# Substitutions in a nanobody against an alkylated DNA repair protein

The target is an alkylated DNA repair protein from Hyphomicrobiales.

Target sequence: MRGRTQLGLFADPQAGPAGLRYTDDFVEAAAEQALIGRIAALPLQRFQFGAFEGNRRVASFGYRYDYTLQRLAEAEPIPDWVVPAARQVEAWAGLAAGSVRQVLCTEYDAGVGIGWHRDKPHFDKILGLSLGSSCKFRFRRRGGDKWERHTLEALPRSLYMMDGEARSQWEHSIPPVEARRYSITFRTMKQA

Starting nanobody, with both chains numbered sequentially: QVQLVESGGGMVQPGGSLRLSCAASGFLFEYELMSWVRRAPGKGPEWVSYIDTNGDETYYADSVKGRFTISRDNAKNTLYLQMNSLKPEDTALYYCARIDLDLPRGGGYNWGQGTQVTVSS

The predicted pose of the binder on its target:
């Protein structure tokens, strides 16, 4: 079973966070390798904090959060080579072409992950294309005094989407990956 | 307006303890990963510790592991650093900072003025 935790072995009709969608085989293997080659050639930057996050390398395009103005500001344009994937993501999500306004490319070395967080509140829908190797994609939400938890196994060439409650109420994280992983995160913006 | 205001620094002898506080305002504190960064005289910034949104996962630089404890109180919009067994090497200006996972170095561009910690005999 692909995305086994999301599909649930217990036949729960709400087996994952509401608004979480997932599909495998979203891109072909040749497209995956081409995207990996492009990401690996980017001038990615390392985090300097914590061994687990210090080896995660990123590059962002389209828009960037400006902490002084407390708003999104324009950044380097979304590269032409990612645009076909962005159009495919928009079509799958039922979004108009051009809805994706920000793109984040990420490289995870083995042993690297990302701690519990939510994406910045200025973004609306979040979609992630997984490349190279799999990861555990963990979700949590407060349920009163308890935590609700869910884990999705994100396979290579798969796409997930966080919308609705999955986007607004649940935090997500990736524990240290076992092998080099790449991702492209596609984000829409909330209407002004 | 985003503000981060550090306090609780001071002079202590080696082996002593201090508790730093960081009062945050102007943003949704409970949604943010937070960190402590220090700058020793003549050196660049050094990441000390970071904490997830509710305190379940914490991380420390090797140089402070076992001696420092990061915590947060989301109801009070306050970040803390308990520093025990202080050493002269811990002398620095200490800042709290937001982490932005979309940027190189995890953010840290939105810092307060810092609070001085001095450890000397």
């Amino acid at each position: 079973m692909r995305g086994r935790t999301q599909l649930g072995l217990f036949a729960d009709p709400q087996a994952g966070p509401a608004g979480l969608r997932y599909t495998d085989d979203f891109v072909e293997a040749a497209a995956e390798q081409a995207l990996i080659g492009r990401i690996a050639a980017l001038p990615l930057q390392r985090f300097q904090f914590g061994a687990f996050e210090g080896n995660r390398r990123v590059a962002s395009f389209g828009y960037r959060y400006d902490y002084t103005l407390q708003r999104l500001a324009e950044a380097e344009p979304i590269p032409d080579w990612v645009v076909p994937a962005a159009r495919q993501v928009e079509a799958w999500a039922g979004l108009a072409a051009g809805s994706v306004r920000q793109v984040l490319c990420t490289e995870y070395d083995a042993g690297v992950g990302i701690g519990w967080h939510r994406d910045k509140p200025h973004f609306d829908k979040i979609l992630g294309l997984s490349l190279g190797s799999s990861c555990k994609f963990r979700f949590r939400r407060r349920g009163g005094d308890k935590w609700e938890r869910h884990t999705l196994e994100a396979l290579p060439r798969s796409l997930y989407m966080m919308d609705g409650e999955a986007r607004s109420q649940w935090e997500h994280s990736i524990p240290p990956v076992e092998a080099r992983r790449y991702s492209i995160t596609f984000r829409t913006m909330k209407q002004a | 307006q985003v503000q981060l205001v550090e306090s609780g620094g001071g002079m202590v002898q080696p082996g002593g303890s201090l508790r730093l506080s960081c009062a945050a305002s102007g943003f949704l504190f409970e949604y943010e990963l937070m960190s402590w960064v220090r700058r020793a005289p003549g050196k660049g910034p050094e990441w000390v510790s970071y904490i997830d949104t509710n305190g379940d996962e914490t991380y420390y630089a090797d140089s402070v592991k076992g001696r420092f404890t990061i915590s947060r109180d989301n109801a009070k919009n306050t970040l803390y650093l308990q520093m025990n067994s202080l050493k002269p090497e811990d002398t620095a200006l200490y800042y709290c900072a937001r982490i932005d996972l979309d940027l190189p170095r995890g953010g840290g561009y939105n810092w307060g003025q810092g609070t001085q910690v001095t450890v000397s005999s």

All structures and binding outcomes here are computed predictions, not measurements.

## Trial 1: tryptophan in place of Asp102, valine in place of Asn110

Problem: In the binder's CDR3 loop, Asp102 forms a salt bridge with target Arg187, and Asn110 rests against target Tyr67. Do these substitutions strengthen or weaken the complex?

Solution: They are predicted to weaken it, so the start remains the running best. The variant has no reliable modelled position. Lost charge or added bulk could be responsible, but neither substitution is tested alone.

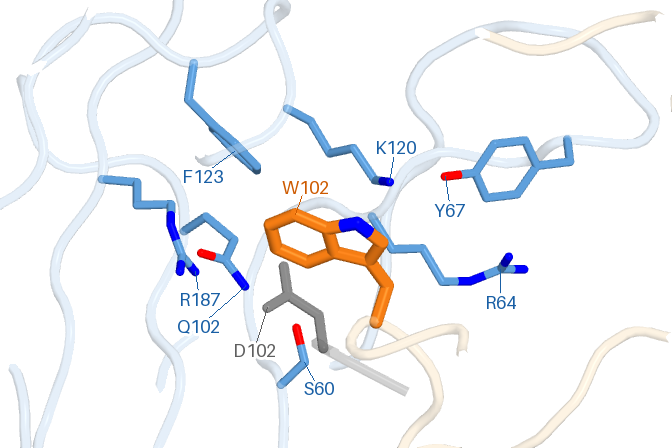
Tryptophan (orange) in place of Asp102 (gray), with target residues including Gln102 and Arg187 in blue. Here and below, any dashes link polar atoms that lie close in one sampled model; only those that persist from model to model count as bonds in the text.

## Trial 2: phenylalanine in place of Leu101

Problem: CDR3's Leu101 lies against target Ile114 and His117, and its backbone hydrogen-bonds to target Arg56. Characterise this substitution's effect on binding.

Solution: Unfavourable: predicted binding suffers, and leucine stays. The new contacts are uncertain, though a rigid aromatic ring may fit poorly where the smaller leucine sits.

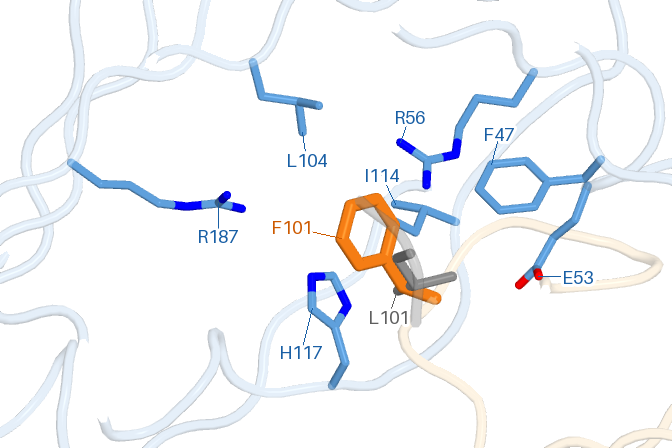
Phenylalanine in place of Leu101, overlaid on the earlier pose near target Arg56, Ile114 and His117.

## Trial 3: leucine in place of Tyr31, glutamate in place of Asp100

Problem: CDR1's Tyr31 leans on target Arg118, while CDR3's Asp100 touches and hydrogen-bonds to target Tyr67. Evaluate this variant against the running best.

Solution: It is expected to underperform and is dropped. No dependable arrangement emerges. Leucine may offer too little surface, or the longer glutamate may misplace the hydrogen bond.

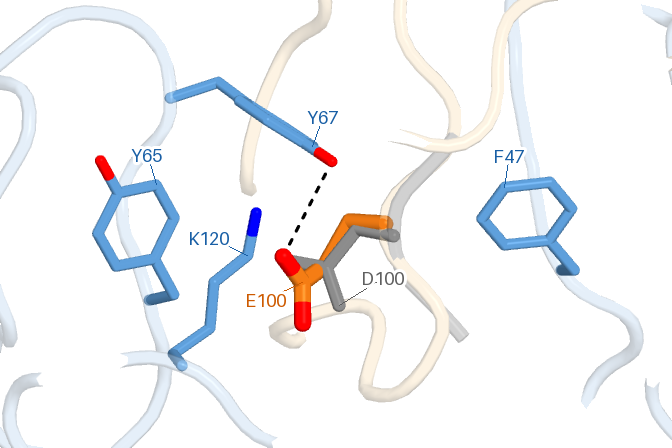
Glutamate in place of Asp100, with target Tyr67 and Lys120.

## Trial 4: asparagine in place of Asp56, phenylalanine in place of Leu101

Problem: CDR2's Asp56 forms a salt bridge with target Arg140, and binder Leu101 meets target Arg56, Ile114 and His117. Is this variant a stronger binder?

Solution: No, it is predicted to be weaker and is set aside. Its placement is uncertain. Phenylalanine is already unfavourable alone, so the effect of neutralising Asp56 remains unknown.

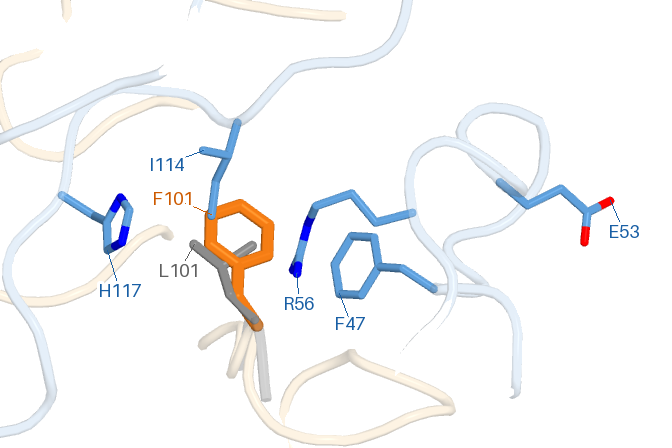
Phenylalanine in place of Leu101, with target Phe47, Ile114 and His117.

## Trial 5: alanine in place of Leu101

Problem: Binder Leu101 presses against target Ile114 and His117. True or false: trimming it to alanine would cost some binding.

Solution: True, predicted binding is lost, and the start remains the running best. The contacts cannot be assigned with confidence. Since both larger and smaller side chains fare worse, this site probably suits leucine's size and shape.

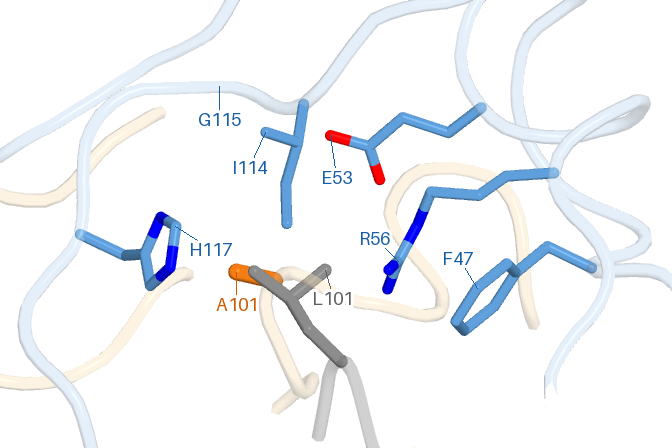
Alanine in place of Leu101, overlaid on the earlier pose near target Ile114 and His117.

## Trial 6: tryptophan in place of both Tyr31 and Tyr50

Problem: CDR1's Tyr31 contacts target Arg118, and CDR2's Tyr50 contacts target Phe49. Does this pair of substitutions strengthen or weaken the complex?

Solution: It strengthens the modelled complex, giving a new running best. Binder Trp31 reaches target Pro121 as well as Arg118, binder Trp50 still meets target Phe49, and the backbone of framework Val2 gains a hydrogen bond to target Gln70. Broader rings may bury more surface, though neither can be credited alone.

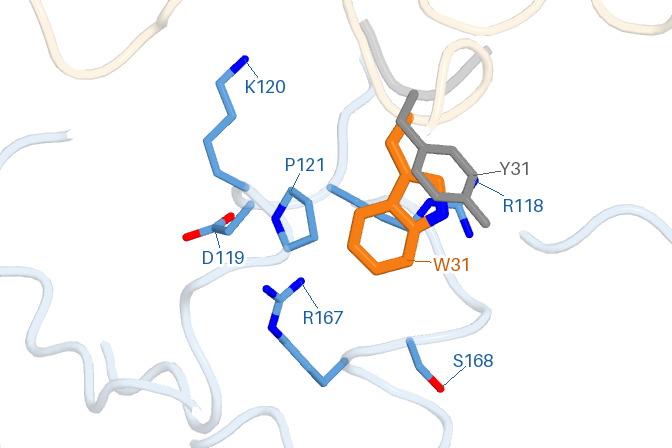
Tryptophan in place of Tyr31, with target Arg118, Pro121 and Arg167.

## Trial 7: asparagine in place of Asp52

Problem: CDR2's Asp52 makes a salt bridge with target Arg140. Characterise the effect of the neutral amide on binding.

Solution: Strongly favourable: predicted binding improves greatly, and asparagine is carried forward. Asn52 only grazes target Trp116 and Arg140, but binder Glu57 now lies against target Gly115 and Trp116 and hydrogen-bonds to the latter's backbone. Removing a charge near binder Asp56 and Glu57 may ease repulsion within the loop and let it settle.

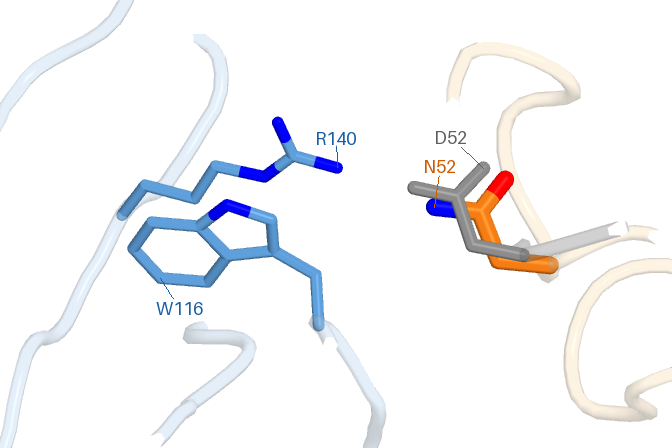
Asparagine in place of Asp52, with target Trp116 and Arg140.

## Trial 8: serine in place of Asn54, aspartate in place of Glu57

Problem: CDR2's Asn54 touches target Trp147 and hydrogen-bonds to target Glu171, while binder Glu57 engages target Gly115 and Trp116. Evaluate this variant against the running best.

Solution: It is predicted to underperform and is not kept. Binder Ser54 still touches Trp147 but lacks the hydrogen bond, and binder Asp57 scarcely reaches Trp116. Both side chains may be too short for the original polar partners.

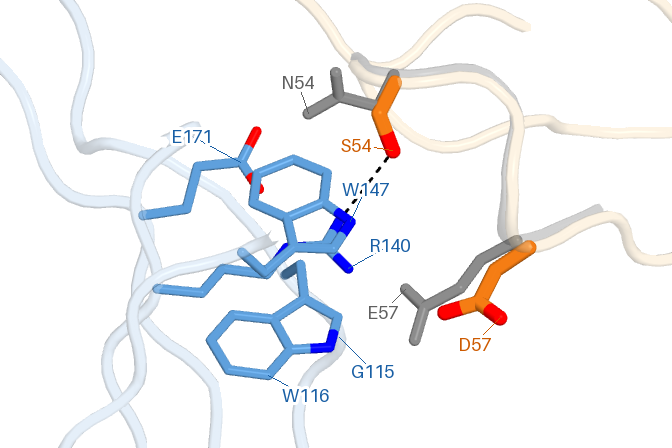
Serine in place of Asn54 and aspartate in place of Glu57, with target Trp116, Trp147 and Glu171.

## Trial 9: tyrosine in place of Trp50, alanine in place of Tyr109

Problem: Binder Trp50 sits against target Phe49 and Phe52, while CDR3's Tyr109 has no consistent partner. Is this variant a stronger binder?

Solution: No, it is predicted to bind about as well, and the running best stands. Tyr50 keeps target Phe52, and Ala109 brushes target Tyr67. Gains and losses elsewhere may cancel: binder Arg98, for example, hydrogen-bonds to target Gln70 while binder Val2 stops doing so.

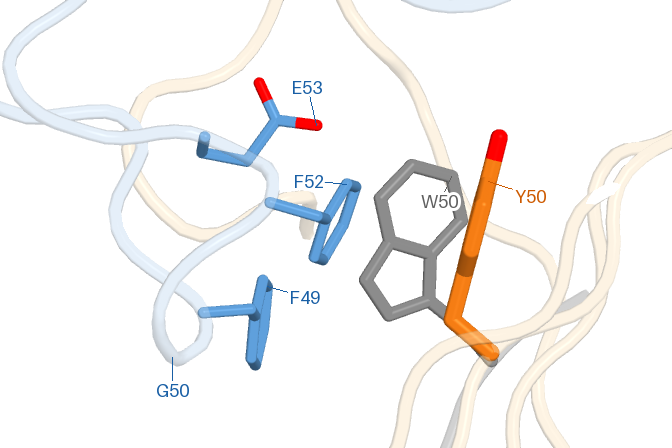
Tyrosine in place of Trp50, with target Phe49 and Phe52.

## Trial 10: glutamate in place of Asp102

Problem: Binder Asp102 pairs with target Arg187, hydrogen-bonds to target Gln102 and touches target Leu104. True or false: glutamate would cost some binding.

Solution: True, much predicted binding is lost, so aspartate stays. Glu102 keeps the salt bridge and packing but loses the hydrogen bond. Binder Pro104 also leaves target Val58, and binder Glu57 leaves target Gly115. The extra methylene probably disturbs a close fit that charge alone cannot secure.

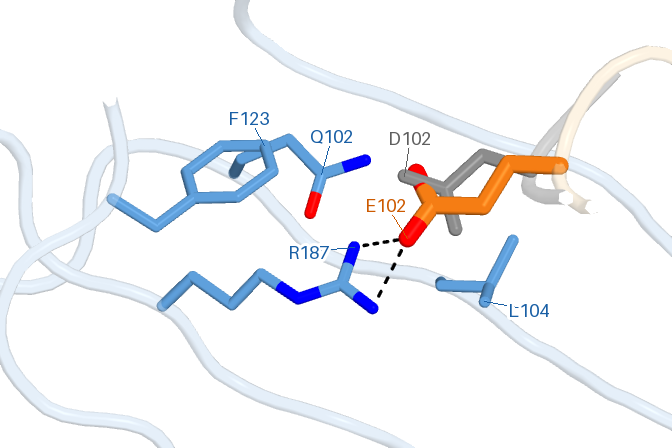
Glutamate in place of Asp102, with target Gln102, Leu104 and Arg187.

## Trial 11: leucine in place of Asp100, isoleucine in place of Leu101

Problem: Binder Asp100 hydrogen-bonds to target Tyr67 and touches target Lys120. Binder Leu101 nestles among target Phe47, Ile114 and His117. Do these substitutions strengthen or weaken the complex?

Solution: They greatly weaken the modelled complex and are discarded. No trustworthy pose is available to explain why. Leucine's side chain cannot hydrogen-bond, and isoleucine branches nearer the backbone, so either could disrupt CDR3.

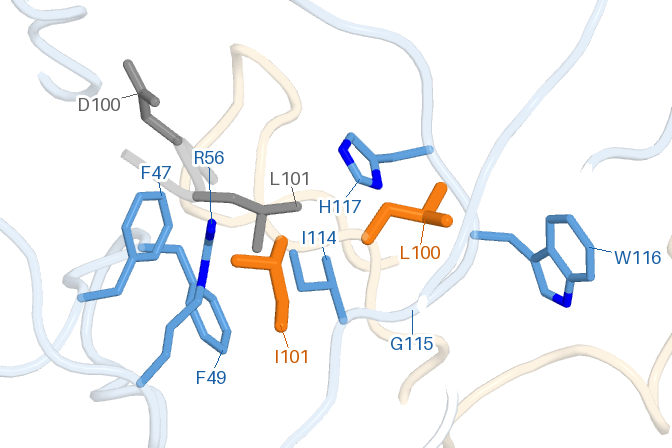
Leucine in place of Asp100 and isoleucine in place of Leu101, with target Phe47, Ile114 and His117.

## Trial 12: tyrosine in place of Trp50, isoleucine in place of Gly107

Problem: Binder Trp50 contacts target Phe49 and Phe52, while CDR3's Gly107 makes no lasting contact. Characterise this pair's effect on binding.

Solution: Favourable: predicted binding improves, and this becomes the running best. Tyr50 only skims target Phe49, while Ile107 packs against target Gln48. Binder Arg98 and Asn110 replace Val2 in hydrogen-bonding to target Gln70, and binder Pro104 replaces Leu101 against target Phe47. Isoleucine may add packing and steady the loop, although it is not tested alone.

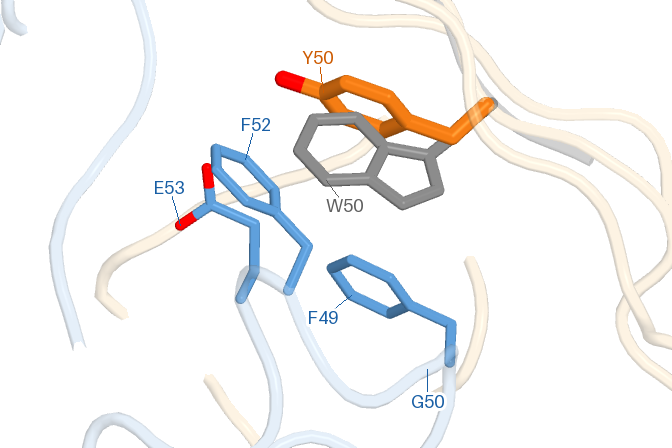
Tyrosine in place of Trp50, with target Phe49, Gly50 and Phe52.

## Trial 13: glycine in place of Ile107, isoleucine in place of Asn110

Problem: Binder Ile107 touches target Gln48, and binder Asn110 hydrogen-bonds to target Gln70 and the backbone of target Tyr67. Evaluate this variant against the running best.

Solution: It is expected to underperform by a wide margin and is dropped. Ile110 touches target Tyr67 without either hydrogen bond, and Gly107 hardly meets target Phe49. Binder Ile99 and Pro104 lose target Phe49 and Phe47, respectively. Lost polar anchoring and a looser loop may both contribute.

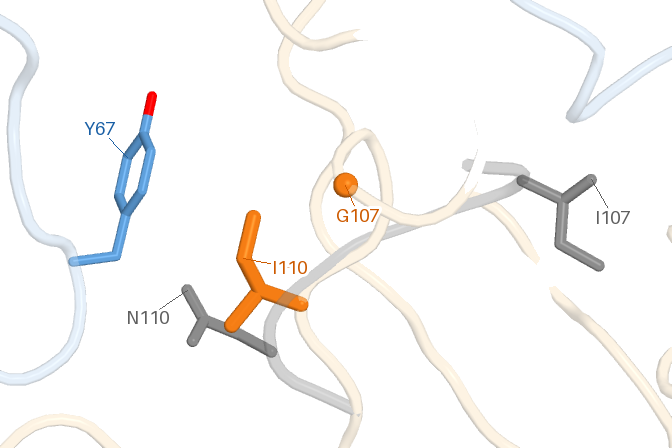
Isoleucine in place of Asn110 and glycine in place of Ile107, with target Tyr67 and the old binder overlaid on the new pose.

## Trial 14: isoleucine in place of Glu57, methionine in place of Tyr59

Problem: Binder Glu57 touches target Gly115 and hydrogen-bonds to the backbone of target Trp116. CDR2's Tyr59 rests on target Phe52. Is this variant a stronger binder?

Solution: No, it is modelled as weaker and is not retained. Met59 contacts target Ala51 and Phe52, but Ile57 only grazes target Trp116, and CDR3's contacts rearrange. The missing hydrogen bond is a plausible cause, though the substitutions cannot be separated.

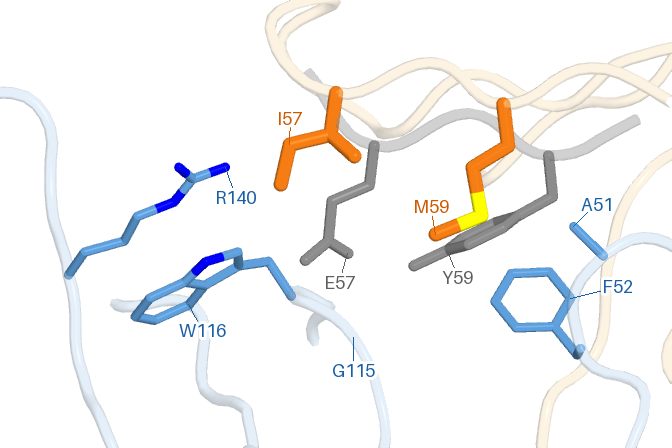
Isoleucine in place of Glu57 and methionine in place of Tyr59, with target Phe52, Gly115 and Trp116.

## Trial 15: leucine in place of Asn52, lysine in place of Asn54

Problem: Binder Asn52 lightly touches target Trp116 and Arg140, while binder Asn54 meets target Trp147 and hydrogen-bonds to target Glu171. True or false: these substitutions would cost some binding.

Solution: True, the predicted loss is large, and both asparagines stay. Leu52 settles on target Trp116, while binder Glu57 loses its hold there. Lys54 touches target Trp147 and Glu171 without the hydrogen bond and brings positive charge near target Arg118. Displacement and repulsion may outweigh the contacts gained elsewhere.

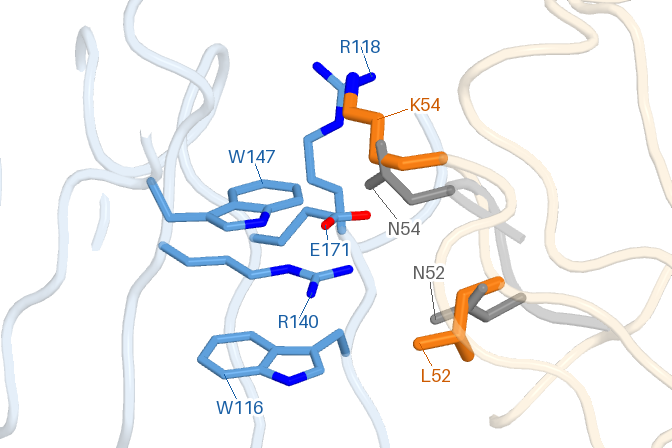
Leucine in place of Asn52 and lysine in place of Asn54, with target Trp116, Arg118 and Glu171.

## The overall best design

The best design comes from trial 12 and is predicted to bind far better than the start, with a confidently modelled interface. It carries tryptophan in place of Tyr31, asparagine in place of Asp52 and isoleucine in place of Gly107.

Final sequence: QVQLVESGGGMVQPGGSLRLSCAASGFLFEWELMSWVRRAPGKGPEWVSYINTNGDETYYADSVKGRFTISRDNAKNTLYLQMNSLKPEDTALYYCARIDLDLPRGIGYNWGQGTQVTVSS

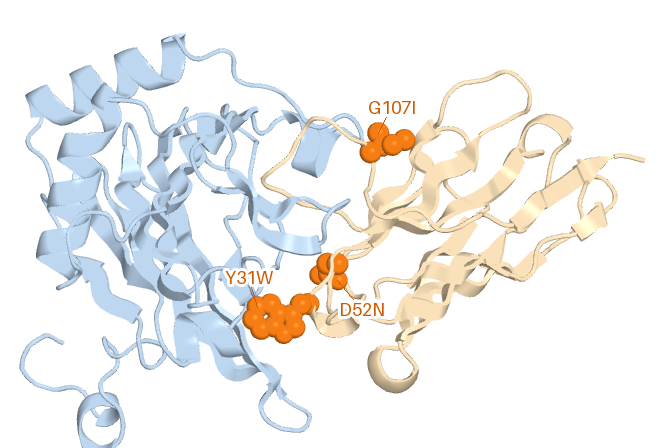
The final complex, with the target pale blue, the binder pale orange and side chains that differ from the start as orange spheres.

## What this target wants from a binder

In CDR3, the predictions favour a precise fit: leucine at 101 against target Ile114 and His117, and a short acid at 102 facing target Arg187. In CDR2, they favour neutral asparagine over aspartate at 52.

Paired substitutions give more tentative support to a broad aromatic ring at binder position 31, isoleucine at 107, and the hydrogen-bonding side chains of Asn54, Glu57, Asp100 and Asn110. Position 50 appears to accept tyrosine or tryptophan.

The predictions discourage resizing binder Leu101, lengthening Asp102 and, less certainly, replacing hydrogen-bonding residues with hydrophobic ones or placing positive charge beside target Arg118.